Side-chain swaps in a nanobody against a Haloarcula protein

The target is the halobacterial output domain-containing protein from Haloarcula.

Target sequence: MHIHSDESDEVDAERRYNRVLSAIYQQTSPMQRPGVTLETVCLTLVAHGSFERTGVKASLQAALDNDDAIAYKDEDGQLRFALLTDDSVDRLVAEYPEVADHDTIREYREDP

Starting nanobody, numbered sequentially rather than by an antibody scheme: EVQLVESGGGLVQAGGSLRLSCVASGITSGLNHVAWYRQPPGNERDWVATILYDVPTYADSVKGRFTVSRDNAKNTLYLQMNSLEPEDTATYYCWDRRRKIWGQGTLVTVSS

The predicted pose of the binder on its target:
């Protein structure tokens, strides 16, 4: 809980959000499964000491709520996070066809 | 009311460059999940590039030639187009995915 919430806290949260999306992008490999796990995001953003795990999780949840990212389970049951961009969605649906039935993916592909 | 207005289109020789702009008015939270699409004459609208915060992604046909960027101080999305080819001839539209609004388009004609 922040006692001194102000515009600086919003800038810090926006910076963390941007860094989370960038981490998903940078750590997603064409040679591996689409998207990344929470632990992969945290290796970049928490291990350096710049952000807290709780904040990273909050930013991931906000990205899901904003339809900037989607969570899916891989074939091992591991939760992964992929960006909602045209190329990422195309790859995800190609490799995990059942994801095409997800409401968020369906809406994304309908617009435009 | 929120509006997107594209500019910067025109007639250019093959091999040339253009920079398109998309200026948003009536917004308070920036252009954070936005894309360029293009519609060649007589054809369907095609995705060109997306920027999600600081994460740019591109259609294969434009990778290495086009660069998408944004400047939220100016509420502006940019598309730098280099090494233009006649196949790039199209009306280019910006799309704000968060707000689900289109600009009116700007025509790019690449001759030769």

All structures and binding outcomes here are computational predictions, and none has been measured.

Step 1. D54Y puts a large aromatic side chain in place of CDR2's Asp54, whose backbone hydrogen-bonds to Asn18 on a target helix. Predicted affinity is lower, so the starting design remains the current lead. Tyr54 rests against Asn18 without that bond, and the binder's Arg97 loses its bond to the backbone of target Asp111. The new packing probably does not repay the lost polar contacts.

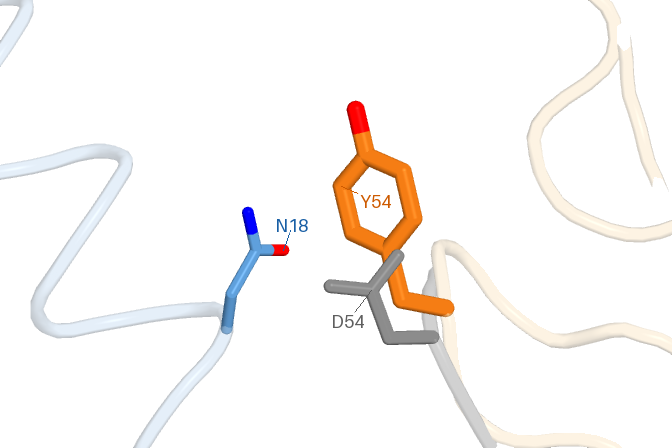
D54Y beside target Asn18, with the old side chain in gray, the new one in orange and the target in blue. These views use one predicted model apiece and draw its polar contacts as dashes; some don't hold up in repeat predictions, and the text doesn't count them.

Step 2. Y53T shrinks CDR2's Tyr53, which lies against Tyr17, Asn18 and Leu21 on the same target helix. This lowers predicted affinity. Thr53 reaches the same residues, but the binder's Asp54 loses its bond to Asn18, and Val55 and Thr57 lose touch with target Leu83 and Thr85, respectively. A bulky residue here may help seat the rest of the loop.

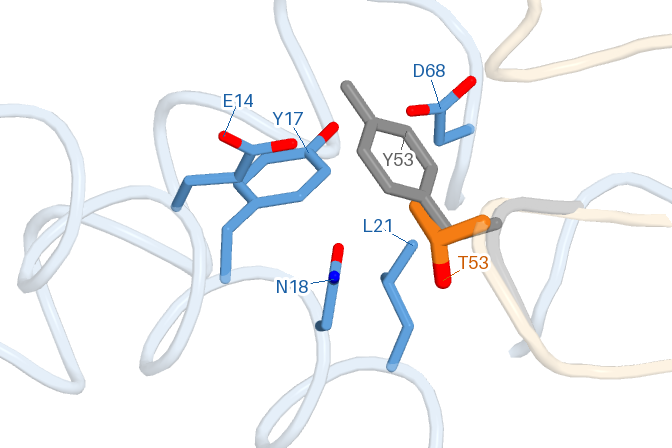
Y53T among target Glu14, Tyr17, Asn18, Leu21 and Asp68.

Step 3. L52E brings a negative charge to CDR2, where Leu52 nestles among target Leu21, Asp68, Leu83 and Thr85. Predicted affinity is far lower. The nanobody shifts, and Glu52 keeps only Thr85 of those partners while sitting close to target Asp86. Despite some new contacts elsewhere, the binder's His33 loses its hydrogen bond to Asp68. Charge repulsion and lost hydrophobic packing are the likely causes.

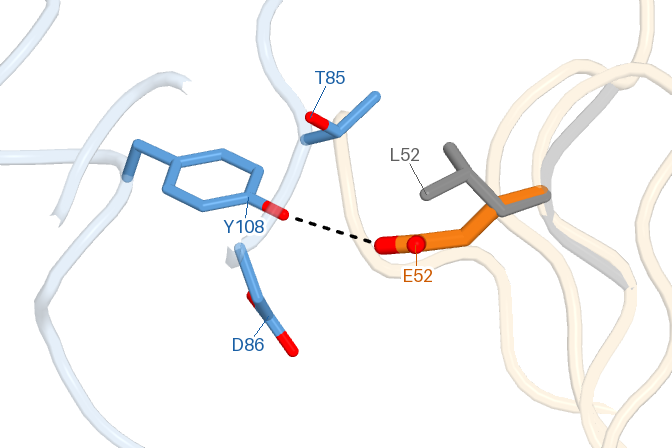
L52E with target Thr85, Asp86 and Tyr108, the old binder superimposed on the new pose.

Step 4. L52R places the opposite charge in the same spot, where leucine touches both the target's leucines and its Asp68. The result is much lower predicted affinity, with no reliable binding arrangement. Since both charges fare badly, the site probably needs a compact nonpolar side chain, even with acidic residues nearby.

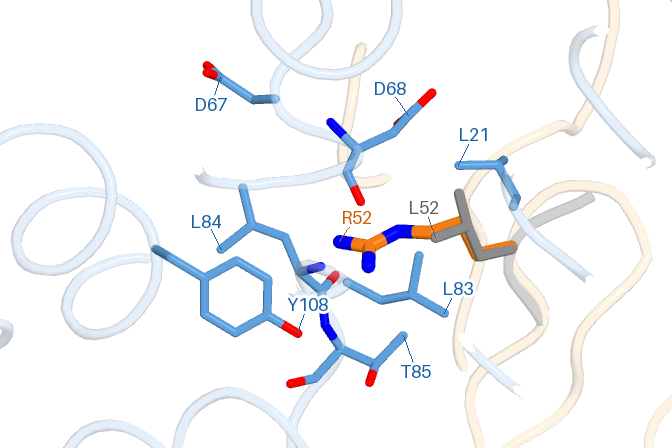
L52R overlaid on the earlier pose, with target Leu21, Asp67, Asp68, Leu83, Leu84, Thr85 and Tyr108.

Step 5. T57N changes the CDR2 threonine that leans on target Thr85 and Asp87. Predicted affinity drops sharply. Asn57 still touches Thr85 but no longer Asp87. Threonine's branched shape may fit here better than an amide does, though so small a change in contacts does not explain the size of the drop.

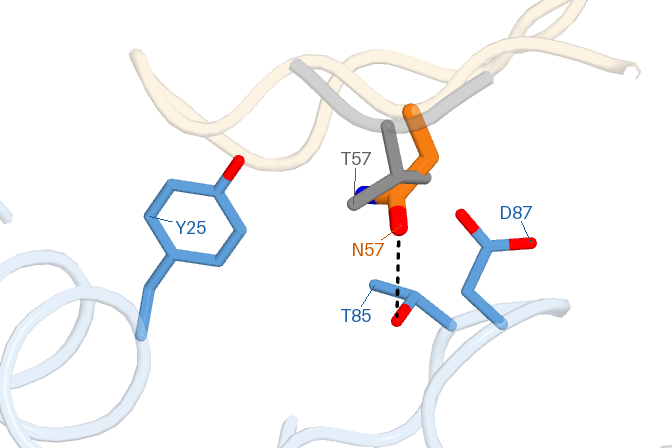
T57N near target Tyr25, Thr85 and Asp87.

Step 6. Y53W enlarges the binder's ring that lies on target Tyr17, Asn18 and Leu21. Predicted affinity is about the same, and the starting design stays the current lead. Trp53 keeps those contacts, extends to target Glu14 and hydrogen-bonds to target Asp68. There appears to be room for an indole, but the added contacts bring no clear benefit in this sequence.

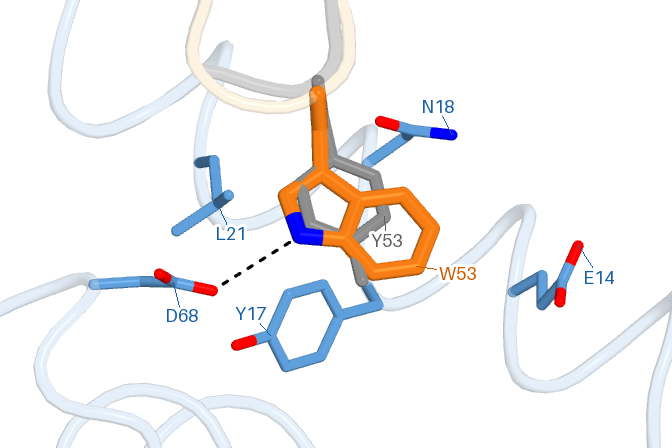
Y53W with target Glu14, Tyr17, Asn18, Leu21 and Asp68.

Step 7. V55P replaces CDR2's Val55, which makes hydrophobic contact with target Tyr25 and Leu83. The variant has far lower predicted affinity and cannot be placed on the target with confidence. Proline restricts the backbone and removes its amide hydrogen, so it may distort the loop that presents the neighboring side chains.

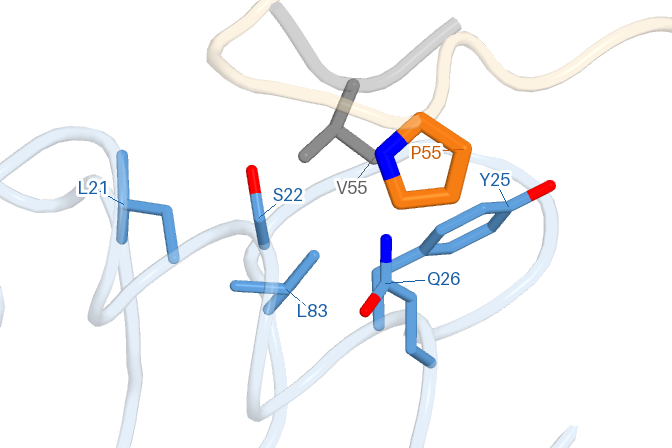
V55P overlaid on the earlier pose, with target Leu21, Ser22, Tyr25, Gln26 and Leu83.

Step 8. D54S puts a small, neutral residue in place of the binder's Asp54, which bonds to target Asn18 through its backbone. Predicted affinity is higher, and this variant becomes the current lead. Ser54 hydrogen-bonds to target Ser22, a helical turn beyond Asn18. Elsewhere, the binder's Lys100 gains packing against target Asp111, while Val55 loses contact with target Leu83. A short hydroxyl side chain seems to suit this helix face better than aspartate or tyrosine, and shedding a negative charge may also help against an acidic target.

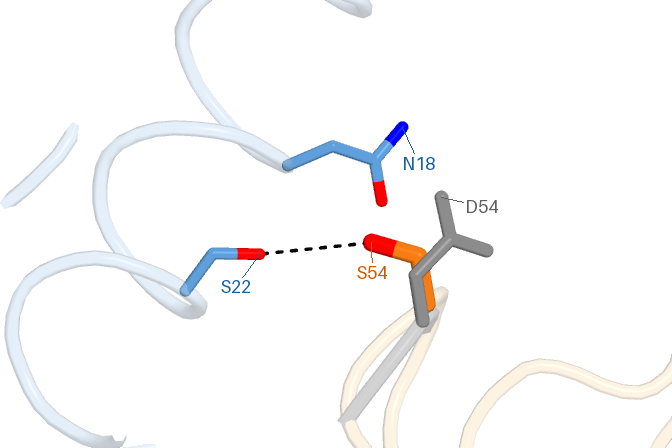
D54S beside target Asn18 and Ser22.

Step 9. R98S, made with D54S now in place, removes a CDR3 arginine that forms a salt bridge with target Asp68. Predicted affinity is essentially unchanged, and the swap is not kept. Ser98 has no consistent partner on the target. The bridge apparently contributes little overall, perhaps because its attraction is offset by the cost of stripping water from the charges.

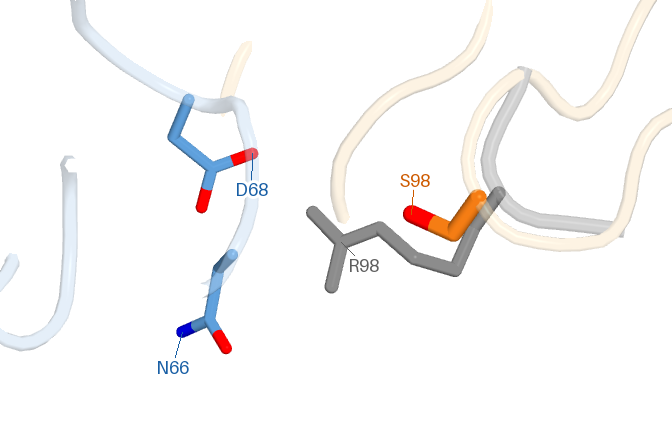
R98S near target Asn66 and Asp68.

Step 10. R97H alters the adjacent CDR3 arginine, which lies against target Tyr108 and hydrogen-bonds to the backbone of target Asp111. Predicted affinity falls far below that of the current lead, and no dependable pose emerges. Histidine is shorter and mostly neutral, so it probably cannot supply the same combination of reach, packing and charge.

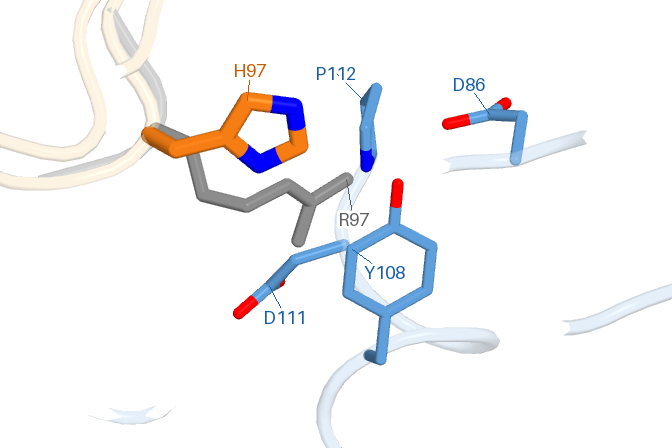
R97H overlaid on the earlier pose, with target Asp86, Tyr108, Asp111 and Pro112.

Step 11. T57K installs a long, positive side chain at the binder's Thr57, which in the current lead touches target Tyr25, Thr85 and Asp87. Predicted affinity is much lower. Lys57 hydrogen-bonds to Tyr25 instead of pairing with Asp87, and the nanobody moves. Its CDR1 picks up new contacts, but framework residues Tyr37 and Trp47 lose their packing on target Pro112 and Asp86. Together with T57N, this suggests that threonine's shape matters more here than a complementary charge.

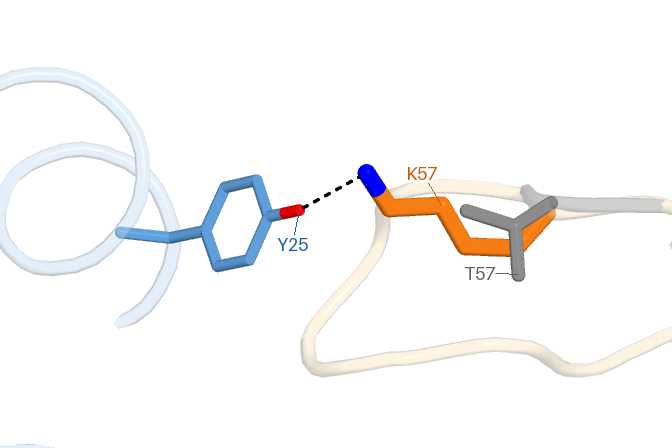
T57K with target Tyr25, the old binder superimposed on the new pose.

Step 12. T50I makes CDR2's Thr50, which only grazes target Thr85 and Asp86, larger and nonpolar. Predicted affinity comes out far lower, leaving no trustworthy model of the complex. The original contacts are too light to explain this. Isoleucine might crowd its neighbors, or the threonine hydroxyl might help support the loop.

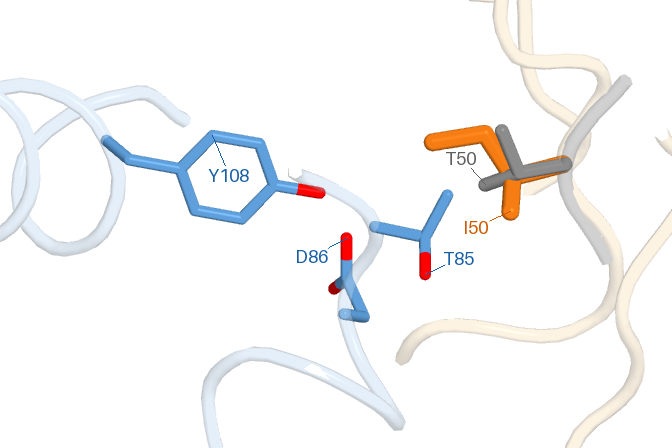
T50I overlaid on the earlier pose, with target Thr85, Asp86 and Tyr108.

Step 13. Y53D exchanges the binder's ring on target Tyr17, Asn18 and Leu21 for a short acidic side chain. There is a large fall in predicted affinity, and the nanobody's placement becomes uncertain. Aspartate would cover less of the helix and bring negative charge near target Asp68, and either could contribute.

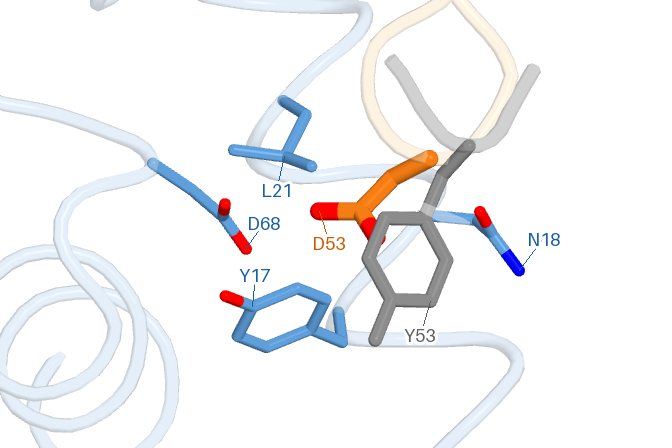
Y53D overlaid on the earlier pose, with target Tyr17, Asn18, Leu21 and Asp68.

Step 14. R97E reverses the charge of the CDR3 residue that contacts target Tyr108 and the Asp111 backbone. Predicted affinity is far lower, with no convincing bound structure. Glutamate cannot donate arginine's hydrogen bond and is probably repelled by target Asp86 and Asp111. Since histidine also does poorly, merely avoiding a negative charge seems insufficient.

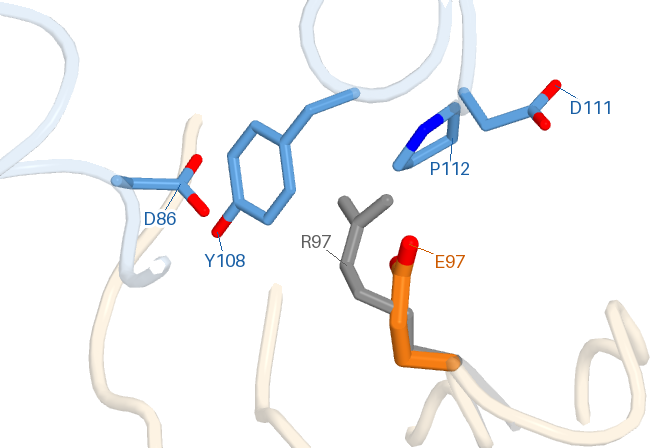
R97E overlaid on the earlier pose, with target Asp86, Tyr108, Asp111 and Pro112.

Step 15. Y53F removes the hydroxyl from the binder's Tyr53, still seated on target Tyr17, Asn18 and Leu21. The swap lowers predicted affinity greatly. In a shifted pose, Phe53 sits among target Leu21, Asp68, Leu83 and Thr85, the starting partners of Leu52, and the binder's His33 loses its bonds to Asp68 and the backbone of target Leu84. A polar group on the ring may help keep the loop in register, although the tyrosine shows no hydrogen bond to the target that would confirm this.

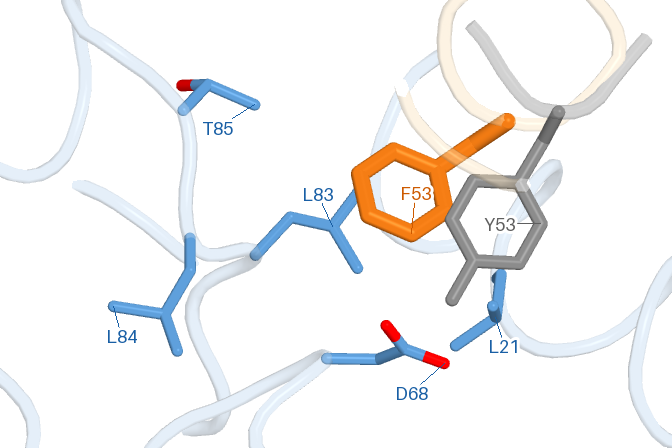
Y53F with target Leu21, Asp68, Leu83, Leu84 and Thr85, the old binder superimposed on the new pose.

Step 16. Y53W again replaces the tyrosine on target Tyr17, Asn18 and Leu21, now in the binder carrying Ser54. Predicted affinity rises, making Y53W/D54S the current lead. As in step 6, Trp53 adds packing on target Glu14 and a hydrogen bond to target Asp68. In CDR3, Trp95 gains contact with target Asp111, and Arg97 bonds to the backbone of target Tyr108. A large ring with a hydrogen-bond donor seems to suit the site. Its own partners are the same as when the swap was neutral, so the benefit may depend on how the loop settles with serine next door.

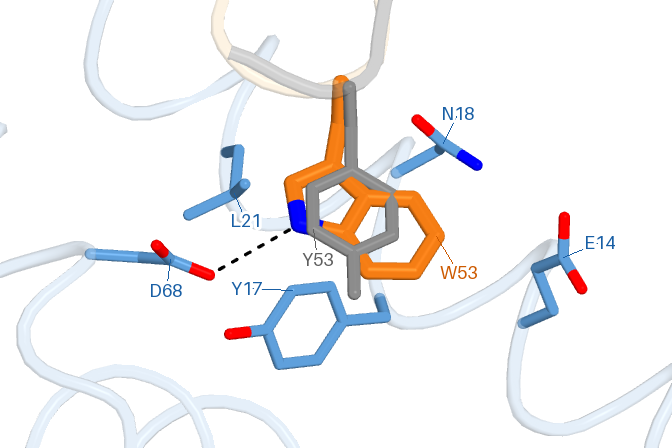
Y53W in the Ser54 binder, with target Glu14, Tyr17, Asn18, Leu21 and Asp68.

Step 17. P56L replaces a CDR2 proline that only brushes target Tyr25. The variant has higher predicted affinity, so Y53W/D54S/P56L is now the current lead. Leu56 also makes little contact with Tyr25, but the binder's Val55 regains its packing on target Leu83, and framework Tyr37 now presses against target Asp86. The gain is probably indirect, with a less constrained backbone letting other residues fit more closely.

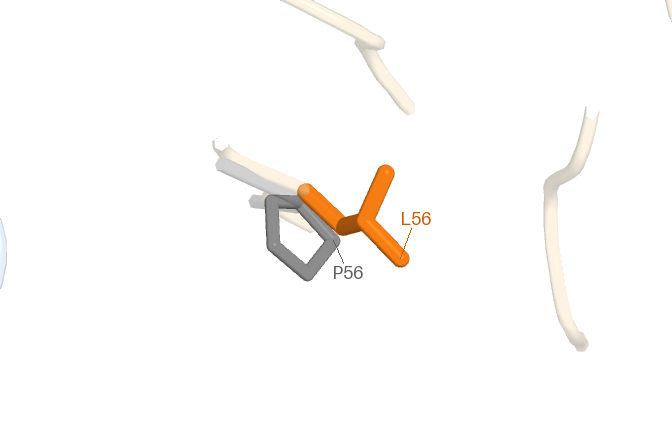
P56L, with no target residue near enough to be drawn.

Step 18. K100N shortens and neutralizes CDR3's Lys100, the salt-bridge partner of target Asp111. Predicted affinity is much lower, and the current lead stands. The variant has no well-defined position on the target. Asparagine lacks lysine's charge and reach, so the likely cause is the loss of a bridge that helps hold CDR3 at the end of the target chain.

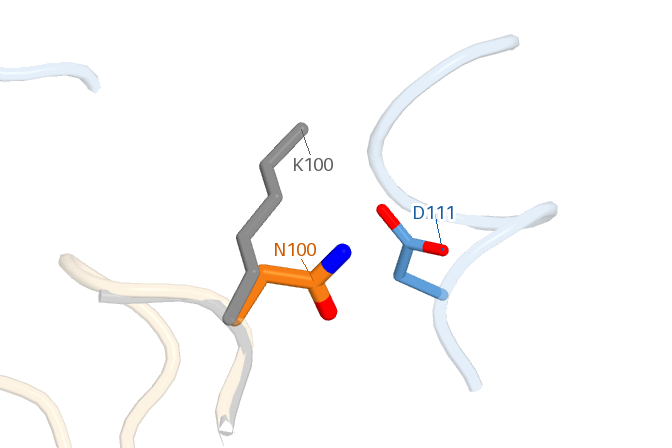
K100N overlaid on the earlier pose, with target Asp111.

The best design overall is Y53W/D54S/P56L, with all its swaps in CDR2. Its predicted affinity is far higher than that of the starting nanobody, and its interface is modelled with confidence.

Final sequence: EVQLVESGGGLVQAGGSLRLSCVASGITSGLNHVAWYRQPPGNERDWVATILWSVLTYADSVKGRFTVSRDNAKNTLYLQMNSLEPEDTATYYCWDRRRKIWGQGTLVTVSS

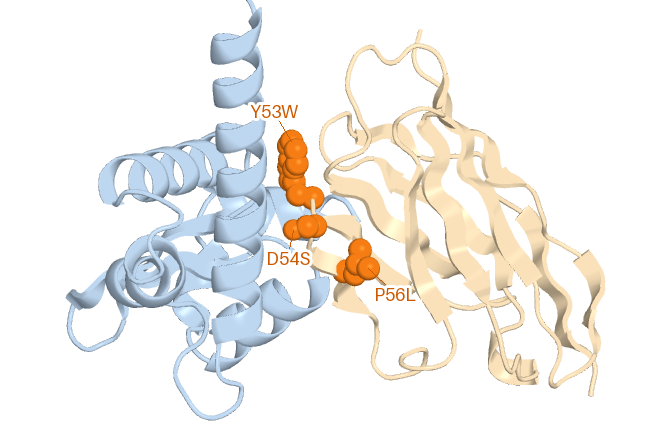
The final complex, with the target in pale blue, the binder in pale orange and the Y53W/D54S/P56L side chains as orange spheres.

Against this target, the predictions favor a CDR2 that spans the target's helix face from Glu14 to Tyr25 and the patch around Asp68, Leu83 and Thr85. Binder position 52 does best with nonpolar leucine. Position 53 favors a large aromatic ring with a hydrogen-bond donor, with tryptophan ahead of tyrosine only alongside Ser54. That small, neutral serine bonds to target Asn18 and Ser22 in the final model. The compact, branched Val55 and Thr57 complete the packing, and leucine is preferred to proline at 56, probably for its effect on the loop.

In CDR3, the predictions favor long, positive side chains at 97 and 100, with arginine against target Tyr108 and lysine paired with target Asp111. Arg98 can give way to serine at little predicted cost, so a salt bridge in a model does not by itself show that a residue matters. The binder's His33 also bonds to target Asp68 and Leu84, its Tyr37 and Trp47 meet target Asp86, and its Trp95 and Trp102 cover target Pro112. None of those is swapped here, so their importance is inferred from contacts alone.

The predictions argue against either charge at binder position 52, a small side chain or phenylalanine at 53, tyrosine at 54, proline at 55, asparagine or lysine at 57, and giving up Arg97 or Lys100. Although the target is acidic, adding positive charge at the packing positions tried lowers predicted affinity sharply. Positions with little direct contact also deserve care, since isoleucine at 50 is strongly disfavored while leucine at 56 raises predicted affinity.